Design review of a nanobody against a Bacteroidales HMA domain

The target is an HMA domain-containing protein from a Bacteroidales bacterium. Its site combines an exposed strand with the helical surface beside it.

Target sequence: MNTDRFIVANMKCNGCANIIKTELSRVDGISEIYIDLTKSEVIVNYASEKLTTNDIAKTLGNIGYPVVS

Starting nanobody: QVQLVESGGGSVQAGGSLRLSCAASGNTSRIRVMGWFRQAPGKEREGVAALITKDGRTYYADSVKGRFTVSLDNAKNTVYLQMNSLKPEDTALYYCAATTVVFLDARLNSEFYDYWGQGTQVTVSA

The predicted pose of the binder on its target:
Amino acid sequence: MNTDRFIVANMKCNGCANIIKTELSRVDGISEIYIDLTKSEVIVNYASEKLTTNDIAKTLGNIGYPVVS
Amino acid sequence: QVQLVESGGGSVQAGGSLRLSCAASGNTSRIRVMGWFRQAPGKEREGVAALITKDGRTYYADSVKGRFTVSLDNAKNTVYLQMNSLKPEDTALYYCAATTVVFLDARLNSEFYDYWGQGTQVTVSA
Repeated sequence: MNTDRFIVANMKCNGCANIIKTELSRVDGISEIYIDLTKSEVIVNYASEKLTTNDIAKTLGNIGYPVVS
Repeated sequence: QVQLVESGGGSVQAGGSLRLSCAASGNTSRIRVMGWFRQAPGKEREGVAALITKDGRTYYADSVKGRFTVSLDNAKNTVYLQMNSLKPEDTALYYCAATTVVFLDARLNSEFYDYWGQGTQVTVSA
């Protein structure tokens, strides 16, 4: 199990946070999702044998919340 | 797929105590936060207390801090709300709610909760 922390763009409202919740909850291999709207932060616990950091970052970008780094 | 059933509501005089229970059943393995909300007549629903199931961290509305305590019995999948020093302004329909994601800065925002009970009435008389 790995833990990654992402700062994302465009997550400015409750509806945005709910979209991220919904879409990440569908990804096989994600076990825990933490969201902090104030920090624009998404923390994900996941199975390292199923997913990479880049897979999660790509998913976030595809749904409209690209990772800011 | 998650059912929440509240109990323990009733009538009490100001200064009294009540303990609410919320039993969760169904597919509860994905629940990450359990919370209590309330709605008084003519008012918007407001968050009262929340608990993160994994680490037991708790959060309270300012209006209830020091008087209310939320707790969890993991073996029974039951969350409790101990309400002490009750005031007439605590009169409301109290709801149990649950969600599958931890919102670290919005723990008492009803918009983020997926599952809701039908509510239990608490009435506090002067």

Residues are numbered sequentially along each chain, not by an antibody scheme. The binder's CDR3 pairs with the target strand running from Ser31 to Asp36 and reaches the target helix carrying Asn14, Ala17, Asn18 and Lys21. All structures and outcomes here are computed, and nothing has been measured in a lab. Each trial makes one swap in the parent, the best design so far.

The first trial, R32D in CDR1, is predicted to bind far worse. The arginine forms a salt bridge with target Glu32 and a hydrogen bond to the backbone of target Ser31. Aspartate is shorter and probably repels the glutamate, though the variant cannot be placed reliably.

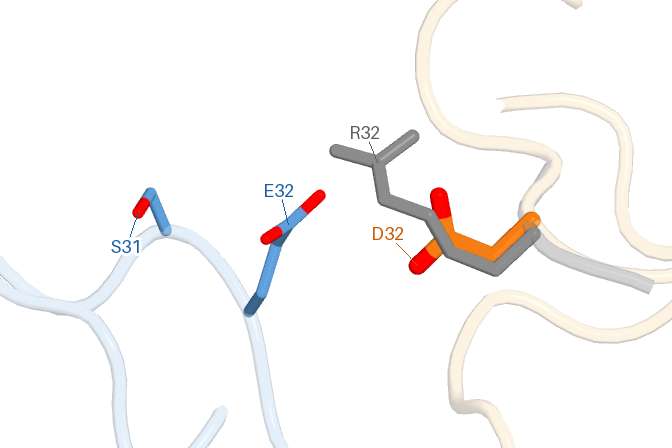
R32D near target Ser31 and Glu32, with the old side chain gray, the new one orange and target residues blue. In every panel, a dashed line is a polar contact in that particular model; the text counts only contacts that most of the models share.

T99S, in CDR3, is predicted to bind worse. The threonine hydrogen-bonds to target Lys21. Serine keeps the hydroxyl, so the missing methyl may help to orient it, but the new complex is too uncertain to confirm this.

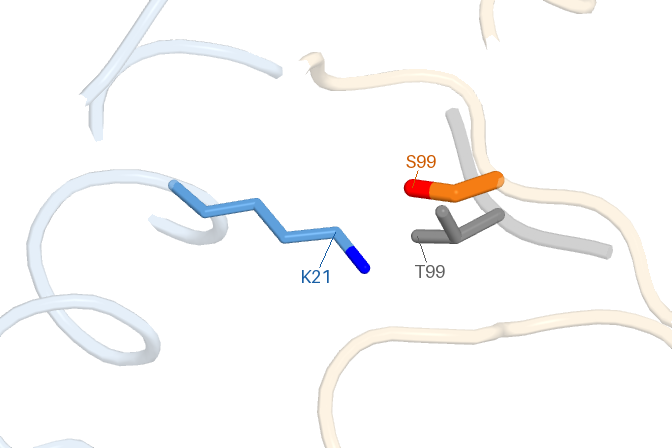
T99S beside target Lys21.

With K54R in CDR2, predicted binding is about the same. Lysine only grazes target Glu32, Tyr34 and Asn45, whereas arginine forms a salt bridge with that glutamate. The new pairing brings no evident benefit, and the parent keeps lysine.

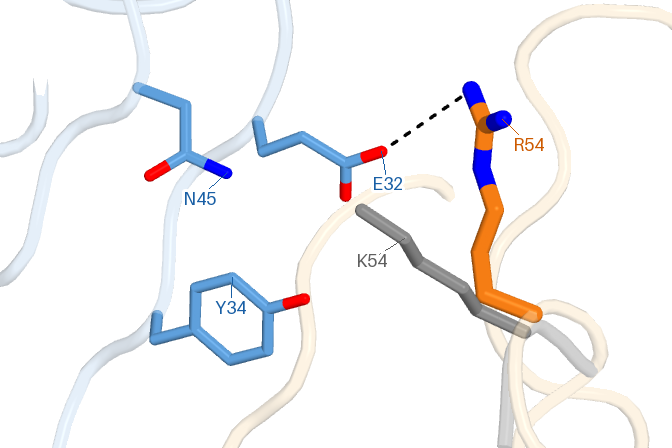
K54R with target Glu32, Tyr34 and Asn45.

Back in CDR3, E111M is predicted to bind worse. The glutamate hydrogen-bonds to target Asn14, a role for which the largely nonpolar methionine is poorly suited. Its own contacts remain uncertain.

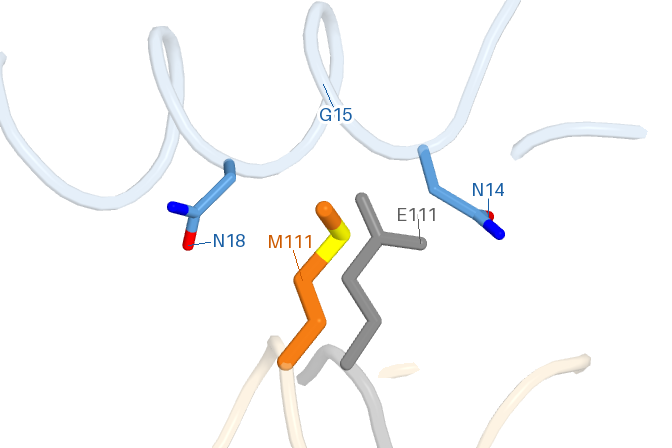
E111M near target Asn14, Gly15 and Asn18.

F103D gives a design predicted to bind far worse. This CDR3 ring rests against target Ala17, Lys21 and Ile35, between helix and strand. No dependable complex emerges with aspartate, plausibly because a small charged group cannot cover that mostly nonpolar surface.

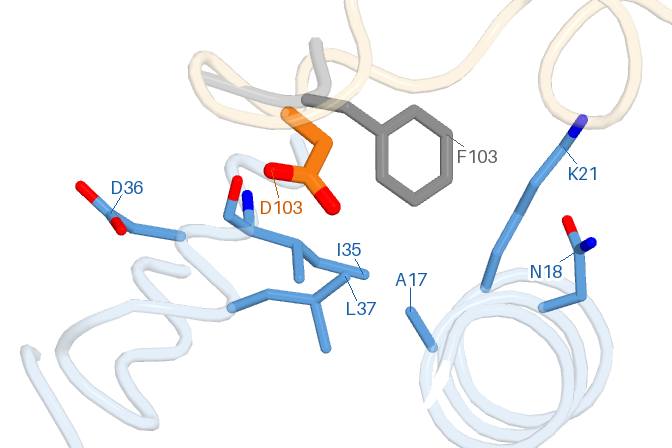
F103D laid onto the parent's pose, with target Ala17, Lys21 and Ile35 among the residues shown.

F112T is also predicted to bind far worse. The phenylalanine, later in CDR3, covers Asn14, Ala17 and Asn18 on the target helix. Threonine is probably too small to span them, and the variant's placement is unresolved.

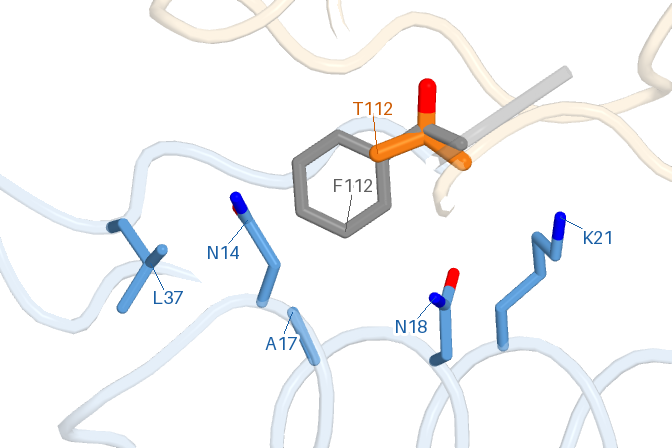
F112T with target Asn14, Ala17, Asn18, Lys21 and Leu37.

The CDR3 swap N109W is predicted to bind worse. Asparagine makes only glancing contact with target Asn14. A bulky indole may be hard to accommodate there, but there is no trustworthy structure to show it.

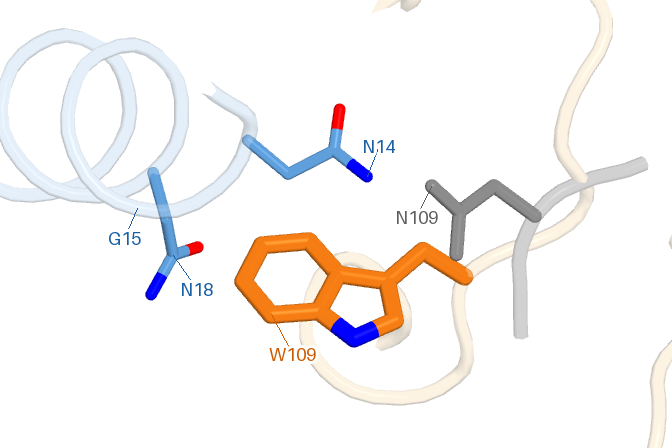
N109W near target Asn14, Gly15 and Asn18.

R107P, also in CDR3, is predicted to bind far better and becomes the parent. Neither residue makes a lasting contact with the target. Elsewhere, binder Lys54 settles against target Glu32, while binder Asp105 loses a hydrogen bond to target Thr38. These shifts do not explain so large a gain. Proline restricts the backbone and may hold the loop in a suitable shape.

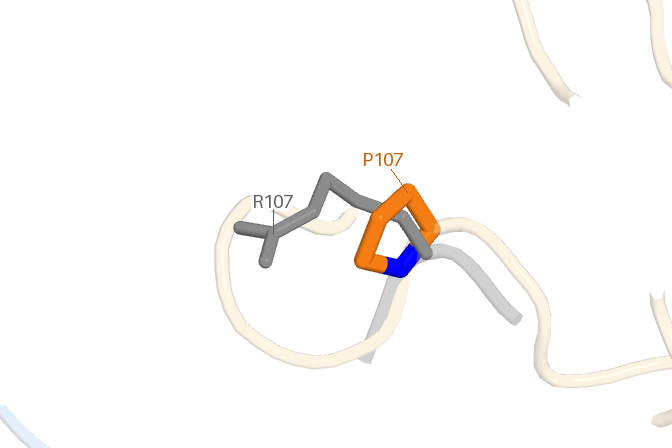
R107P, with no target residue close enough to be drawn.

On this new parent, T100W is predicted to bind far worse. The CDR3 threonine just brushes target Lys21 and Ser25, while tryptophan presses against both and against target Ile33. Binder Asp105 gains hydrogen bonds to target Thr38, but binder Thr99 loses its bond to target Lys21. The added bulk may disturb the fit around that lysine.

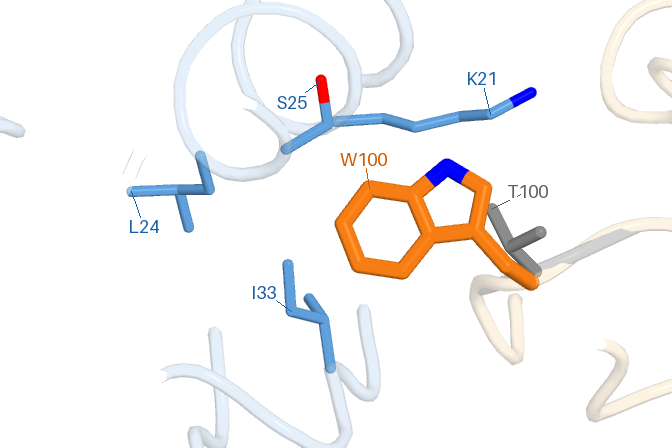
T100W with target Lys21, Leu24, Ser25 and Ile33.

One position along, V101Y is predicted to bind far worse. Valine nestles among target Lys21, Ile33 and Ile35. Tyrosine is probably too large for that space, although its actual position is uncertain.

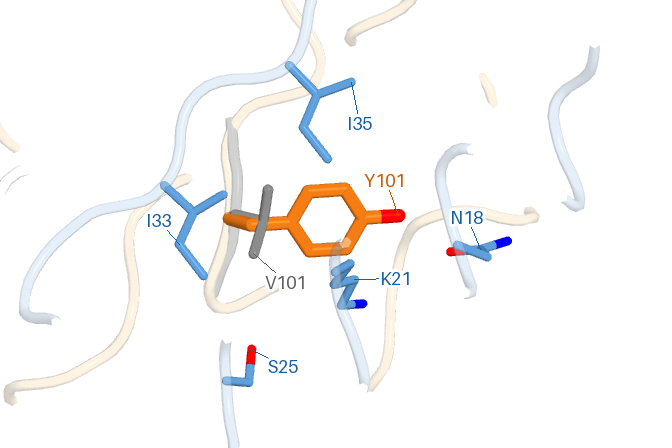
V101Y laid onto the parent's pose, near target Lys21, Ile33 and Ile35.

V101P is likewise predicted to bind far worse, with no reliable complex. Proline is nonpolar and close to valine in size, so the likely problem is its constrained backbone, right beside the stretch of CDR3 that pairs with the target strand.

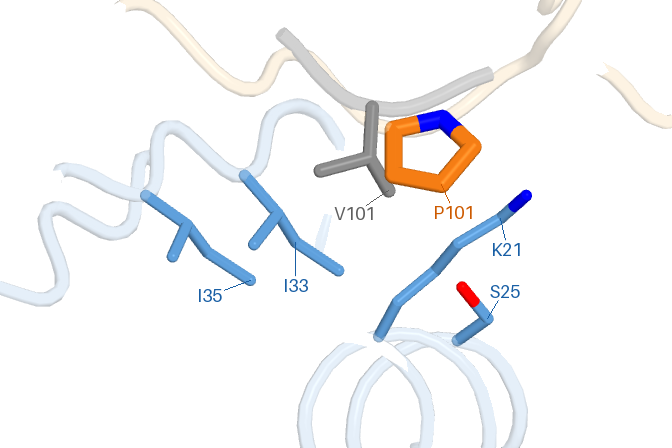
V101P laid onto the parent's pose, with target Lys21, Ser25, Ile33 and Ile35.

With V101N, the design is again predicted to bind far worse and has no settled placement. A polar amide is a poor substitute for valine against the target's isoleucines. Together, the swaps here suggest a need for a compact, hydrophobic residue that favors an extended backbone.

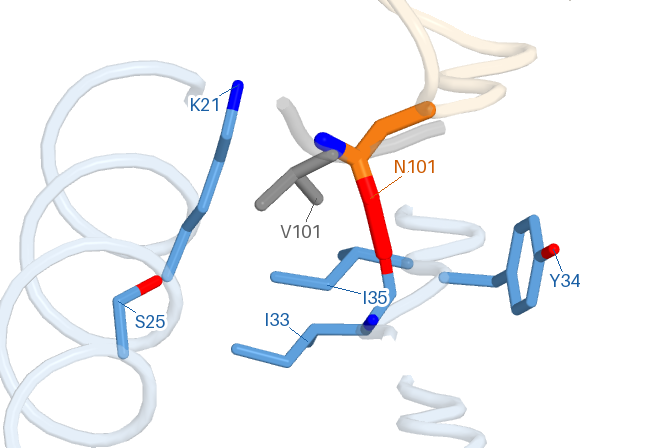
V101N near target Lys21, Ile33, Tyr34 and Ile35.

In CDR2, K54F is predicted to bind worse. In the current parent, the lysine lies against target Glu32 and forms a salt bridge with it. Phenylalanine contacts target Glu32 and Tyr34, and binder Asp105 gains hydrogen bonds to target Thr38, but the charge pairing is gone. Since arginine was tolerated earlier, positive charge seems to be what counts.

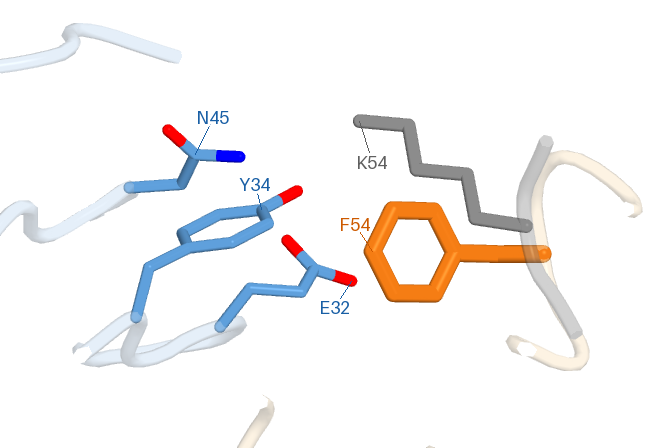
K54F with target Glu32, Tyr34 and Asn45.

V102F is predicted to bind far worse. This CDR3 valine makes backbone hydrogen bonds with target Ile33 and Ile35 while its side chain leans on target Tyr34. A large ring might pry the paired strands apart, though the variant's geometry is unresolved.

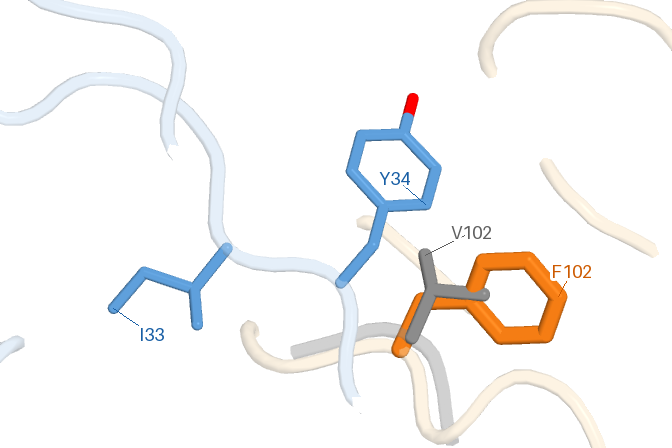
V102F laid onto the parent's pose, beside target Ile33 and Tyr34.

The milder swap V102L is predicted to bind far worse too, and gives no dependable arrangement. Hydrophobicity alone therefore seems insufficient. Valine's short, beta-branched side chain may both fit against target Tyr34 and support strand pairing better than leucine or phenylalanine.

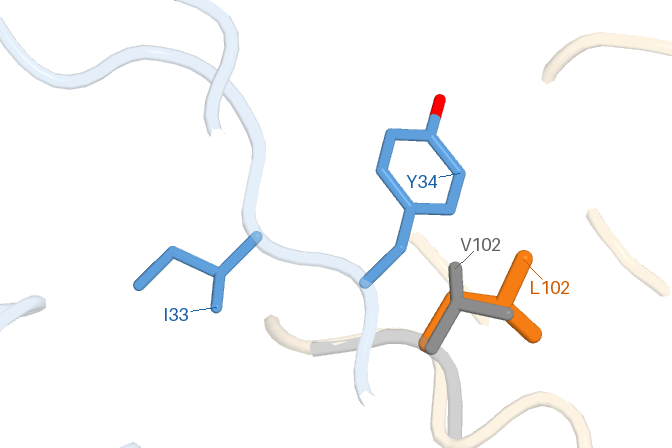
V102L beside target Ile33 and Tyr34.

N109R yields a design predicted to bind worse. Arginine, like asparagine, only skims target Asn14, and binder Asp105 gains hydrogen bonds to target Thr38, so the contacts do not account for the loss. Both replacements tried at this CDR3 position are larger than asparagine, which may matter.

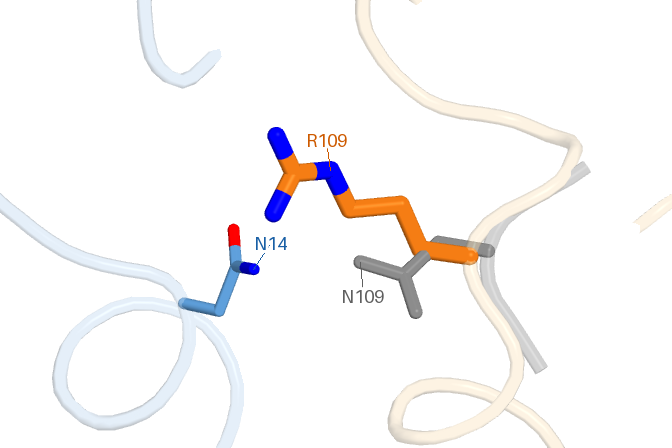
N109R near target Asn14.

A106Q, in CDR3, is predicted to bind far better and joins R107P in the parent. Alanine has no consistent target contact, whereas glutamine reaches target Asn14 with a hydrogen bond, a plausible source of the gain. Binder Arg32 loses its salt bridge with target Glu32. Binder Asp105 gains hydrogen bonds to target Thr38, but these also appear in losing variants and are unlikely to be the whole explanation.

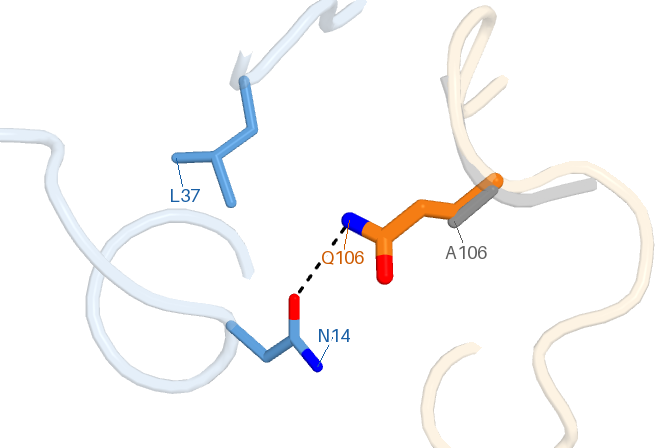
A106Q with target Asn14 and Leu37.

Repeated on this parent, F112T is predicted to bind worse. The ring's cover of target Asn14, Ala17 and Asn18 disappears, as does a backbone hydrogen bond to target Lys21, which threonine scarcely reaches. Binder Arg32 recovers its salt bridge, but binder Asp105 loses its hydrogen bonds to target Thr38 and binder Glu111 no longer rests against target Asn14. The drop is smaller than before, perhaps because the retained swaps steady the loop.

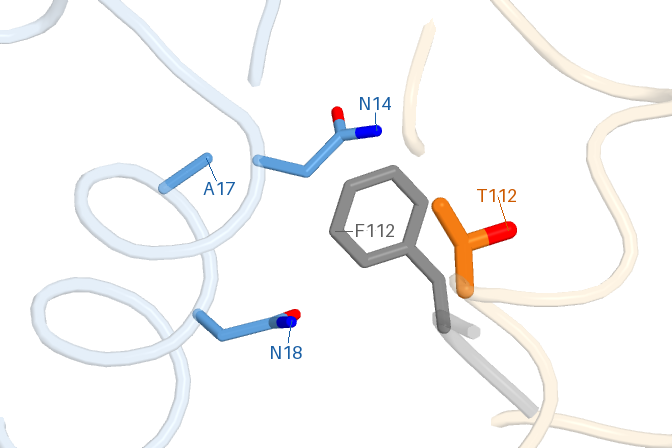
F112T with target Asn14, Ala17 and Asn18.

T99E is predicted to bind worse. The hydrogen bond to target Lys21 becomes a salt bridge, and binder Arg32 again pairs with target Glu32, but the backbone of binder Phe112 loses its bond to that lysine. With serine also disfavored, threonine's shape seems more useful here than added charge.

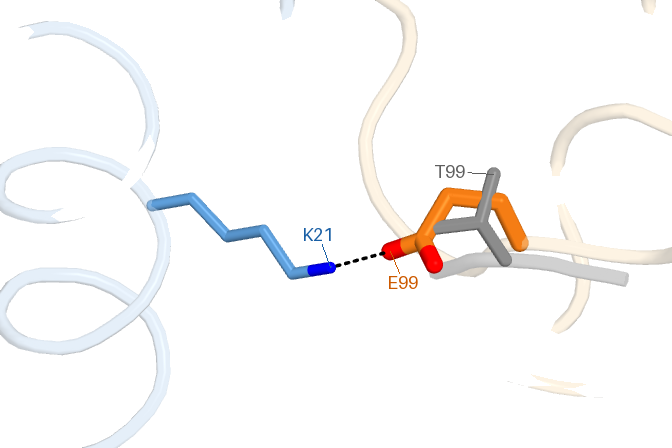
T99E beside target Lys21.

The best design is A106Q/R107P, which has a confidently modelled interface and is predicted to bind far better than the starting nanobody.

Final sequence: QVQLVESGGGSVQAGGSLRLSCAASGNTSRIRVMGWFRQAPGKEREGVAALITKDGRTYYADSVKGRFTVSLDNAKNTVYLQMNSLKPEDTALYYCAATTVVFLDQPLNSEFYDYWGQGTQVTVSA

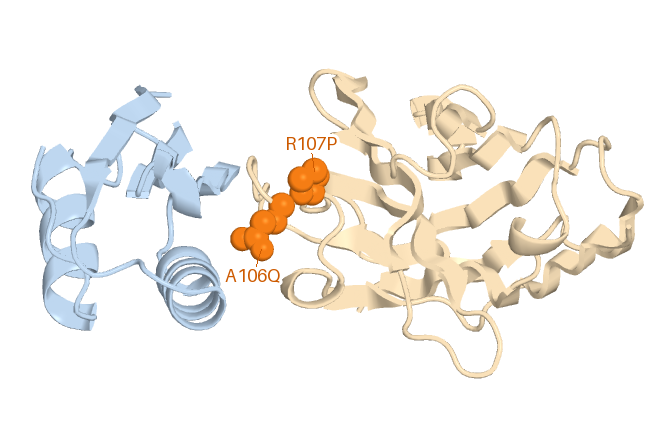
The whole final complex, with the target pale blue, the binder pale orange and the A106Q/R107P side chains as orange spheres.

The predictions favor a binder whose CDR3 pairs with the target strand and covers the neighboring helix. Binder Val102 and Leu104 supply the backbone pairing, Val101 fits beside target Ile33 and Ile35, and binder Phe103 and Phe112 lay broad rings on the helix. Binder positions 101 and 102 favor valine over every alternative tried, while 103 and 112 appear to need large hydrophobic side chains.

Around this core, the favored binder offers Gln106 and Glu111 to target Asn14, Thr99 and Asp114 to target Lys21, and the positive Arg32 and Lys54 to target Glu32. Proline is favored at binder position 107, possibly for loop shape. The predictions argue against extra bulk at binder positions 100, 101, 102 and 109, small polar replacements for the rings, and loss of positive charge near target Glu32. They also caution against judging a swap by its new contacts alone, especially around target Lys21, where gaining one interaction can cost another.